Binder variants against a DUF1508 domain-containing protein

The target is a DUF1508 domain-containing protein from Pseudomonadota.

Target sequence: MADAAEWVQRNEYYWTGPSGWTICRVFVDGMWQYELWFSRGEGGTIYGMRASLAAAQELFNQKLR

Starting minibinder sequence: NKIVKIFEKYIKDVEEVETIREKIAARGMLSYAIGLFKKFVKENGAKFNAEELIDKLRKYSDQLKPEKAKEVLKEMLEKIKENLN

Predicted complex (target, then binder):
Amino acid sequence: MADAAEWVQRNEYYWTGPSGWTICRVFVDGMWQYELWFSRGEGGTIYGMRASLAAAQELFNQKLR
Amino acid sequence: NKIVKIFEKYIKDVEEVETIREKIAARGMLSYAIGLFKKFVKENGAKFNAEELIDKLRKYSDQLKPEKAKEVLKEMLEKIKENLN
Repeated sequence: MADAAEWVQRNEYYWTGPSGWTICRVFVDGMWQYELWFSRGEGGTIYGMRASLAAAQELFNQKLR
Repeated sequence: NKIVKIFEKYIKDVEEVETIREKIAARGMLSYAIGLFKKFVKENGAKFNAEELIDKLRKYSDQLKPEKAKEVLKEMLEKIKENLN
């Protein structure tokens, strides 16, 4: 449906979604975590962190609601 | 040595970071570099204060300053090389 976000993997560490939205993975205590970011200009805001890419994408979907 | 090659790759990759999204993405690479460095220090014994370098790298990653993080990666690499011999 028209509301589904398309995430494009840019390299092994991050995916870009709709304008300004990025998911990156960070290595925390031996585990990869997925951070959902919004950025504009030179700054960014983290909106949350999840244990999988799919969970971070779902977090984005929840923010769209 | 795989860790040396990995750090050399990270140093080159950081040089190409320009946009805010790339700076955010660099957090992933830098966090993994911290993990590798911690493992190396644990496995090879601490002949130097590794926590200062780890704290600096984490600080610059959090500040989205990959150009400064690059210098810390170079310092970490030199420590790794010194402790492989």

Every structure and every effect on binding described here comes from computation, not experiment.

In terms of predicted binding, the binder swaps Tyr10→Val and Arg21→Met are a step backward from the parent, the best design so far, here the starting one. Arg21 lies against target Thr16, whereas Met21 meets target Thr22, Trp37 and Ser39. Nearby, binder Ile20 and Ile24 lose some packing, so methionine may disturb its neighbors, though Val10 also gives up a faint contact with target Tyr13.

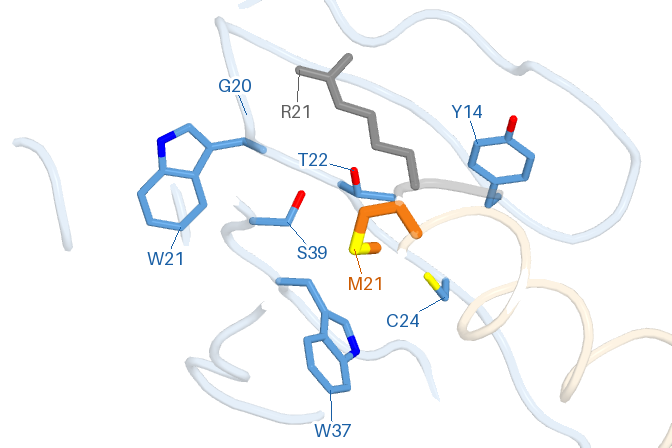
Arg21→Met near target Thr22, Trp37 and Ser39, with the old side chain gray, the new one orange and target residues blue. Only one of the repeated predictions is pictured each time, with dashes for its possible hydrogen bonds; the text goes by what most predictions agree on, which may be fewer bonds.

Arg21→Asn with Ile24→Leu likely makes a far looser binder than the parent. The candidate has no reliable modelled placement. Ile24 normally rests on target Cys24 and Trp37, where leucine's different branching may fit poorly, but Asn21 could also be responsible.

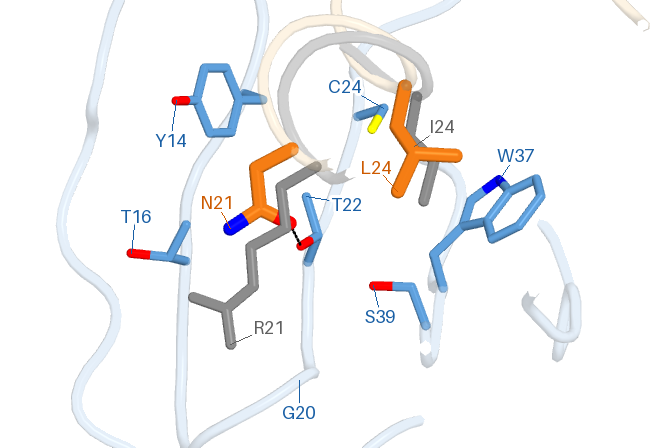
Arg21→Asn and Ile24→Leu near target Thr16, Cys24 and Trp37.

With Glu18→Lys and Arg21→Gln, predicted binding improves on the parent, and both swaps carry forward. In place of arginine's packing against target Thr16, Gln21 hydrogen-bonds to target Thr22 and the backbone of target Trp21. Its amide, both donor and acceptor, suits these polar strand groups. This plausibly explains the gain, since binder position 18 makes no lasting contact either way, although the swaps are not separated.

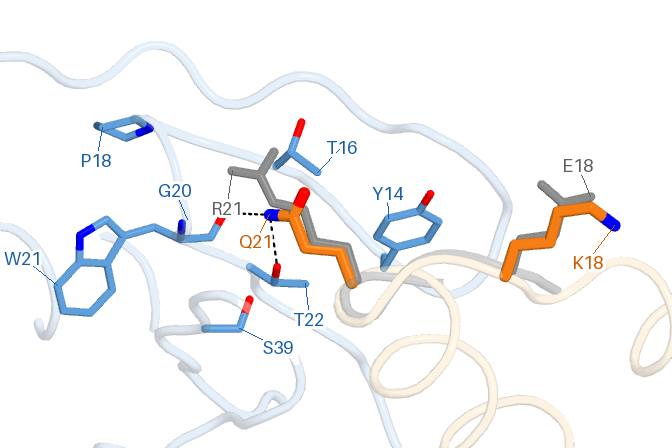
Arg21→Gln and Glu18→Lys with target Thr16, Trp21 and Thr22.

The Ala25→Gly substitution enhances predicted affinity and joins the parent. Alanine's methyl sits against target Tyr14, while glycine only grazes target Tyr13, Tyr14 and Cys24. Binder Ile24 now also reaches target Thr22, suggesting that removing the methyl lets the binder's second helix settle closer to the strands.

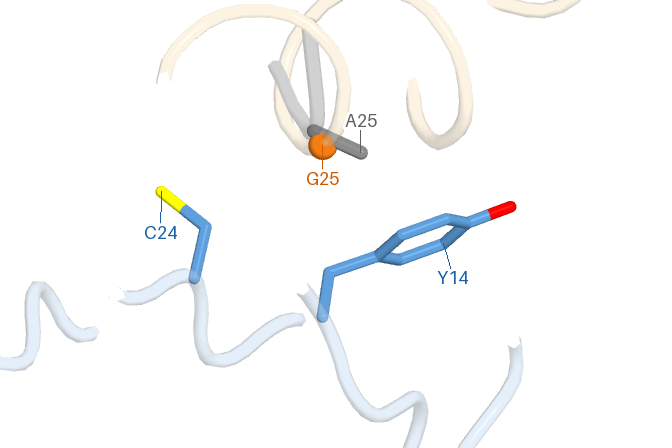
Ala25→Gly beside target Tyr14 and Cys24.

For modelled binding, Ile24→Ala with Arg27→Met is a large step backward, leaving no dependable complex. In the parent, Ile24 covers target Thr22, Cys24 and Trp37, while Arg27 forms a salt bridge with target Glu35 and leans on the same tryptophan. Losing hydrophobic bulk and positive charge together probably undermines this patch.

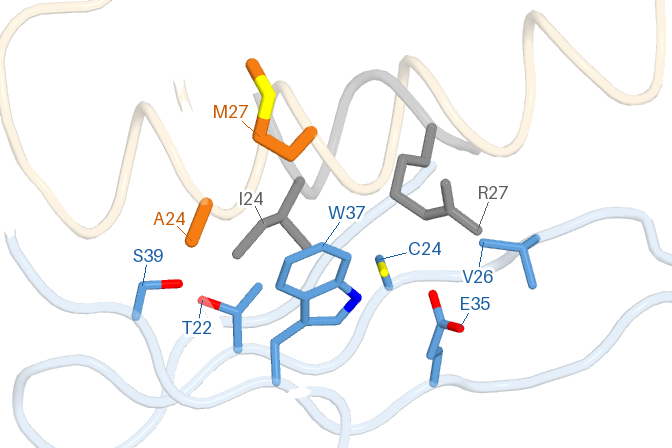
Ile24→Ala and Arg27→Met near target Cys24, Glu35 and Trp37.

Ile20→Ala with Glu22→Asp likely loosens binding relative to the parent. Ile20 fits against target Ser39, Glu42 and Gly43, which alanine only brushes. Asp22 turns a marginal contact with target Tyr14 into a hydrogen bond, and binder Gln21 and Leu64 gain packing, but these additions apparently cannot replace the isoleucine.

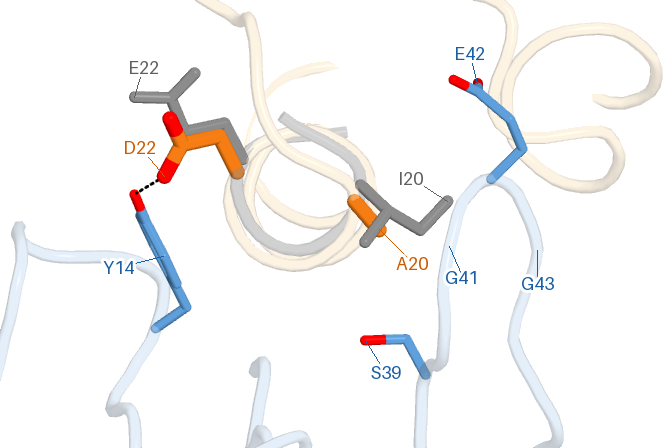
Ile20→Ala and Glu22→Asp near target Tyr14, Ser39, Glu42 and Gly43.

With Arg27→Trp and Ser31→Val, computed binding deteriorates sharply from the parent, and no convincing bound arrangement emerges. Tryptophan cannot supply the charge that pairs with target Glu35. Ser31 nestles against target Val26 and Phe27 and hydrogen-bonds to the latter's backbone, and valine has no hydroxyl to offer there. Either loss could matter.

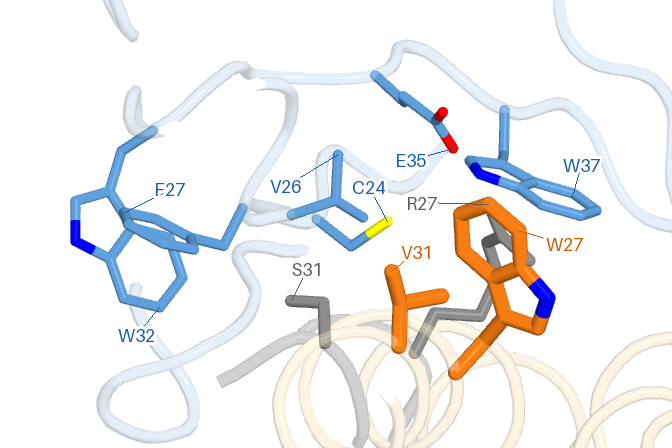
Arg27→Trp and Ser31→Val near target Val26, Phe27, Glu35 and Trp37.

The Gly25→Tyr, Gly28→Asn and Tyr32→Arg swaps greatly reduce predicted affinity, leaving the binder's position uncertain. The parent's glycines skim the target, Gly25 near target Tyr14 and Gly28 near target Arg25 and Val26, so larger residues may lack room. Arg32 also removes the ring that lies against target Phe27 and Trp32.

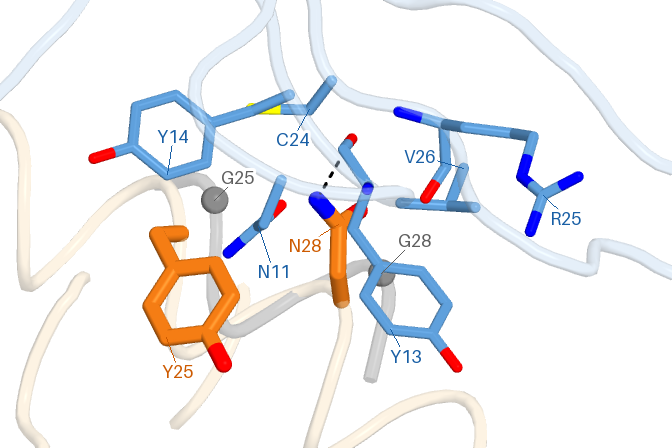
Gly28→Asn and Gly25→Tyr near target Tyr13, Tyr14, Arg25 and Val26.

In predicted binding, the candidate with Tyr10→Ile, Lys39→Leu and Glu51→Gln is neither a clear gain nor a loss, so the parent stays. Binder positions 39 and 51 have no persistent target contact before or after. Ile10 drops the hydrogen bond to target Tyr13 while binder Leu64 picks up target Trp37, so that bond seems dispensable or offset.

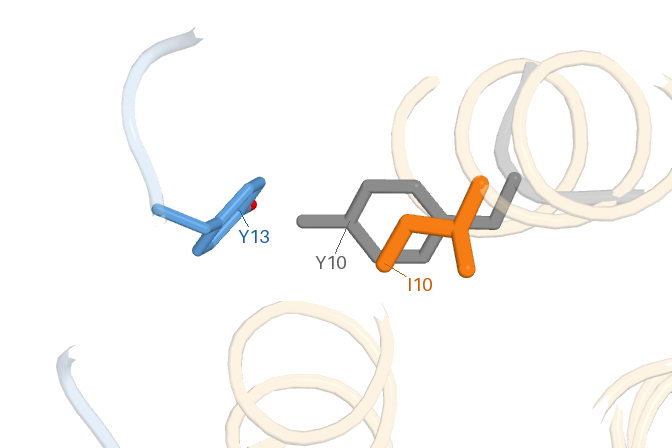
Tyr10→Ile with target Tyr13.

Gln21→His, Leu30→Ile and Tyr32→Gly likely make a much looser binder than the parent. His21 rests on target Thr16 without glutamine's hydrogen bonds, and Gly32 reduces aromatic packing with target Phe27 and Trp32 to a slight touch on the former. Both losses are plausible causes. Binder Tyr10 also loses its hydrogen bond, while position 30 stays out of steady contact.

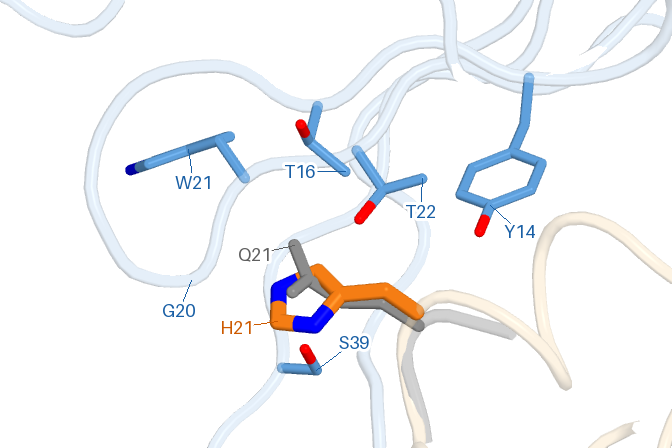
Gln21→His near target Thr16, Trp21 and Thr22.

With Arg27→Asp and Ser31→Ile, expected binding falls far below the parent's, with no trustworthy placement. Aspartate would put a negative charge near target Glu35, replacing attraction with repulsion. Isoleucine may crowd the spot where serine bonds to the backbone of target Phe27.

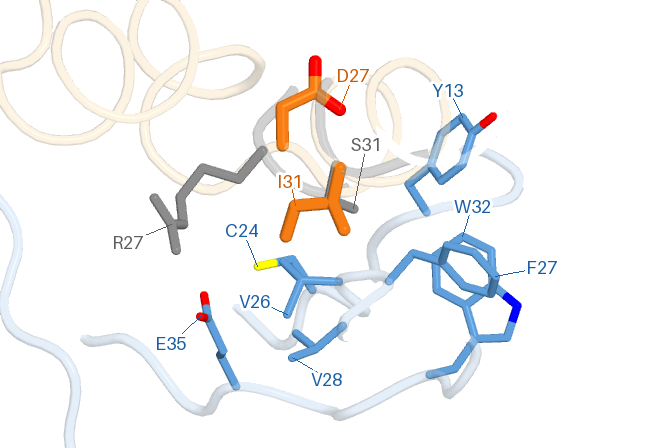
Ser31→Ile and Arg27→Asp, laid onto the parent's pose, near target Phe27 and Glu35.

The Met29→Ile and Gly35→Val swaps reduce modelled affinity relative to the parent. Ile29 still meets target Tyr13, and Val35 makes fuller contact with target Phe27 than glycine does, so local contacts do not explain the decline. Farther away, binder Gln21 loses its hydrogen bonds, perhaps because these β-branched residues shift the helix.

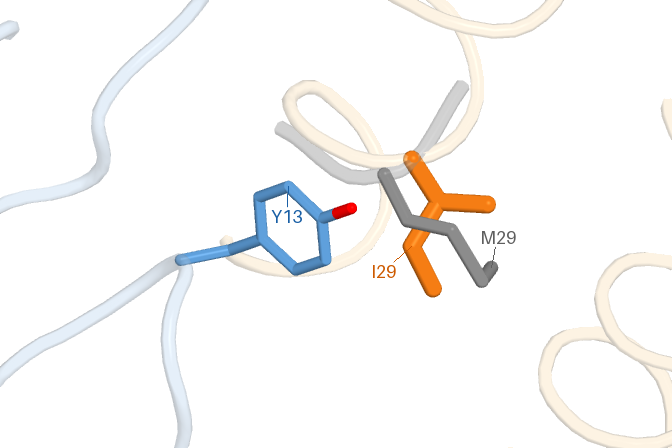
Met29→Ile beside target Tyr13.

In terms of computed binding, Gln21→Met with Arg27→Tyr is a major step backward from the parent. Met21 lies against target Thr16 and Tyr27 against target Val26 and Trp37, but glutamine's hydrogen bonds and arginine's salt bridge are gone. Packing appears to be a poor substitute for these polar pairings.

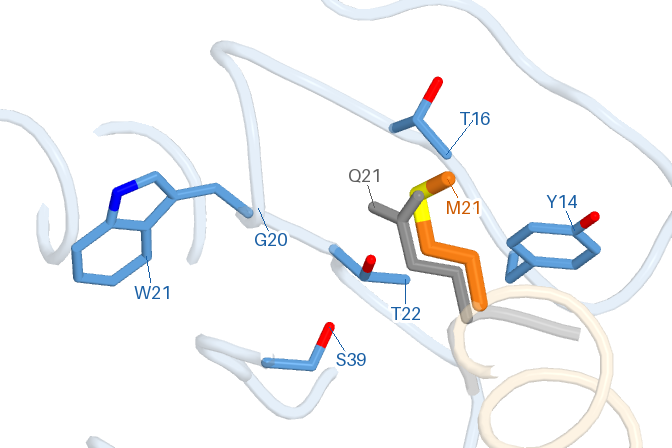
Gln21→Met near target Thr16, Trp21 and Thr22.

Tyr10→Asn, Ile24→Thr and Arg27→Lys likely leave binding far looser than the parent's, and the model finds no reliable complex. Threonine brings a smaller, more polar side chain to the patch around target Trp37. Lysine keeps the charge for target Glu35 but lacks arginine's flat guanidinium group. Neither effect can be separated from replacing Tyr10, the partner of target Tyr13.

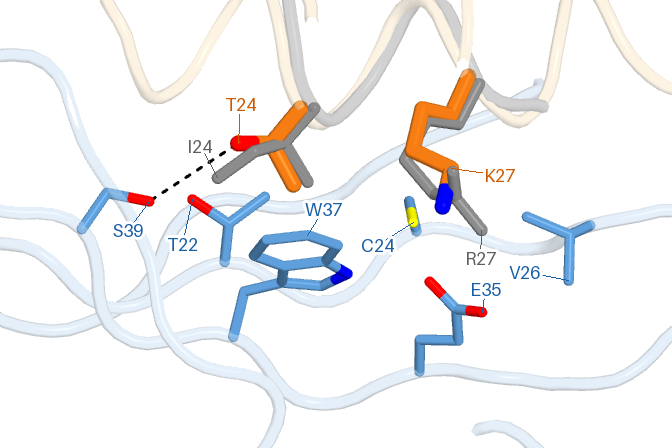
Ile24→Thr and Arg27→Lys near target Thr22, Glu35 and Trp37.

With Glu16→Lys, Met29→Tyr and Glu52→Lys, predicted binding improves over the parent, and all three carry forward. Tyr29 takes over methionine's contact with target Tyr13, which binder Tyr10 now packs against too, and binder Leu64 gains target Trp37. An aromatic cluster may explain the gain. Positions 16 and 52 make no steady contact before or after, but their charge reversals could contribute at a distance.

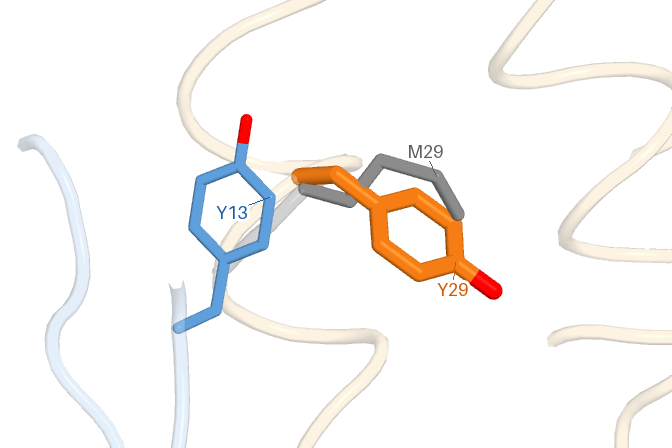
Met29→Tyr beside target Tyr13.

The Tyr10→Leu, Glu22→Leu and Leu64→Phe swaps sharply reduce expected affinity from the new parent. Leu10 lets go of target Tyr13, while Leu22 still grazes target Tyr14 and Phe64 keeps target Trp37. Binder Gln21 loses its bond to target Trp21, and binder Tyr32 leaves target Phe27. Since Ile10 is tolerated in an earlier candidate, a wider shift may matter more than losing Tyr10.

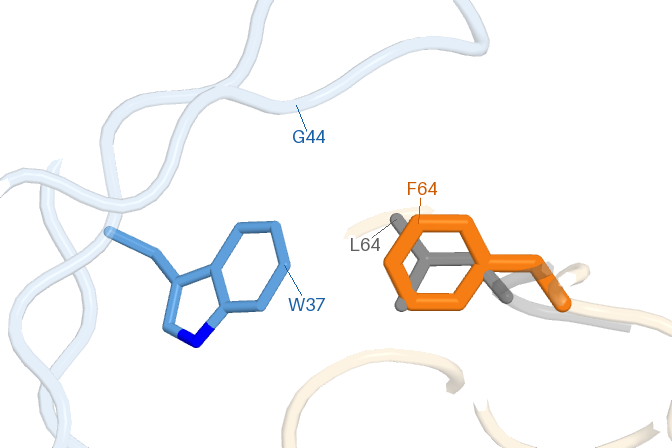
Leu64→Phe near target Trp37 and Gly44.

For predicted binding, combining Ile24→Ala, Arg27→Val and Gly28→Arg is a large step backward from the parent, with no credible bound arrangement. The swaps shrink side chains that cover target Trp37, remove the partner of target Glu35 and add bulk where glycine lies close to the target. Any of these could be responsible.

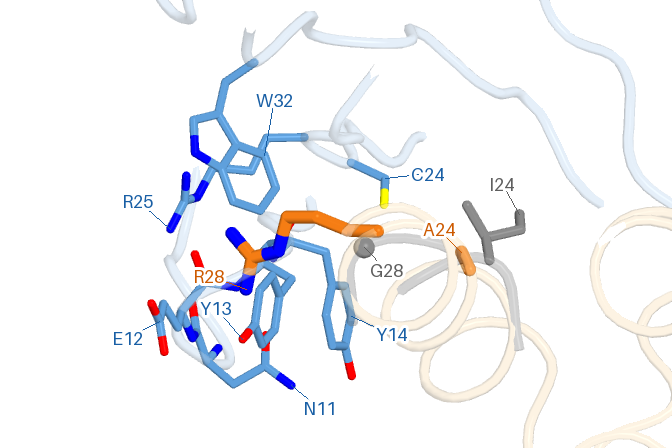
Gly28→Arg and Ile24→Ala, laid onto the parent's pose, near target Tyr13, Cys24 and Arg25.

The best design overall carries Glu16→Lys, Glu18→Lys, Arg21→Gln, Ala25→Gly, Met29→Tyr and Glu52→Lys. It is predicted to bind far better than the start, with a confidently modelled interface.

Final sequence: NKIVKIFEKYIKDVEKVKTIQEKIGARGYLSYAIGLFKKFVKENGAKFNAEKLIDKLRKYSDQLKPEKAKEVLKEMLEKIKENLN

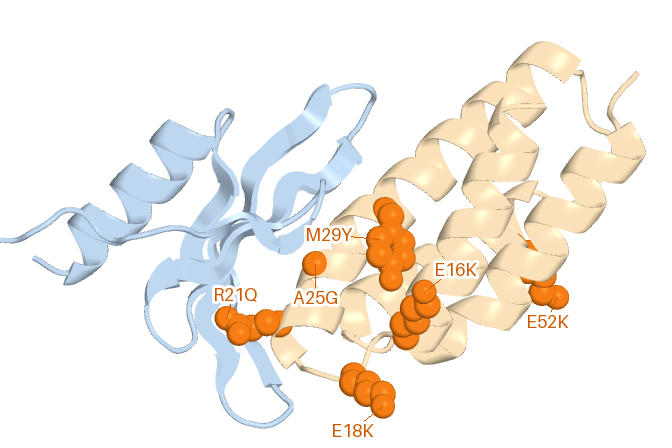
The final complex, with the target pale blue, the binder pale orange and side chains that differ from the start as orange spheres.

The predictions favor a helix lying close against the target's strands, with binder positions 20 to 32 carrying most of the interface. Its preferred polar residues are Gln21 for target Thr22 and the Trp21 backbone, Arg27 for target Glu35, and a small Ser31 for the backbone of target Phe27. Hydrophobic bulk is favored at binder Ile20, against target Ser39, Glu42 and Gly43, and at binder Ile24, against target Thr22 and Trp37. Aromatic rings suit binder position 29, beside target Tyr13, and position 32, beside target Phe27 and Trp32. Binder Tyr10 and Leu64 add contacts from outside this helix.

Glycine is favored over alanine at binder position 25, the only preference tested alone, and glycine probably suits position 28 too. The combined swaps argue against adding bulk at 25, 28 or 31, shrinking 20, 24 or 32, and replacing Gln21 or Arg27, even when the replacement brings new packing.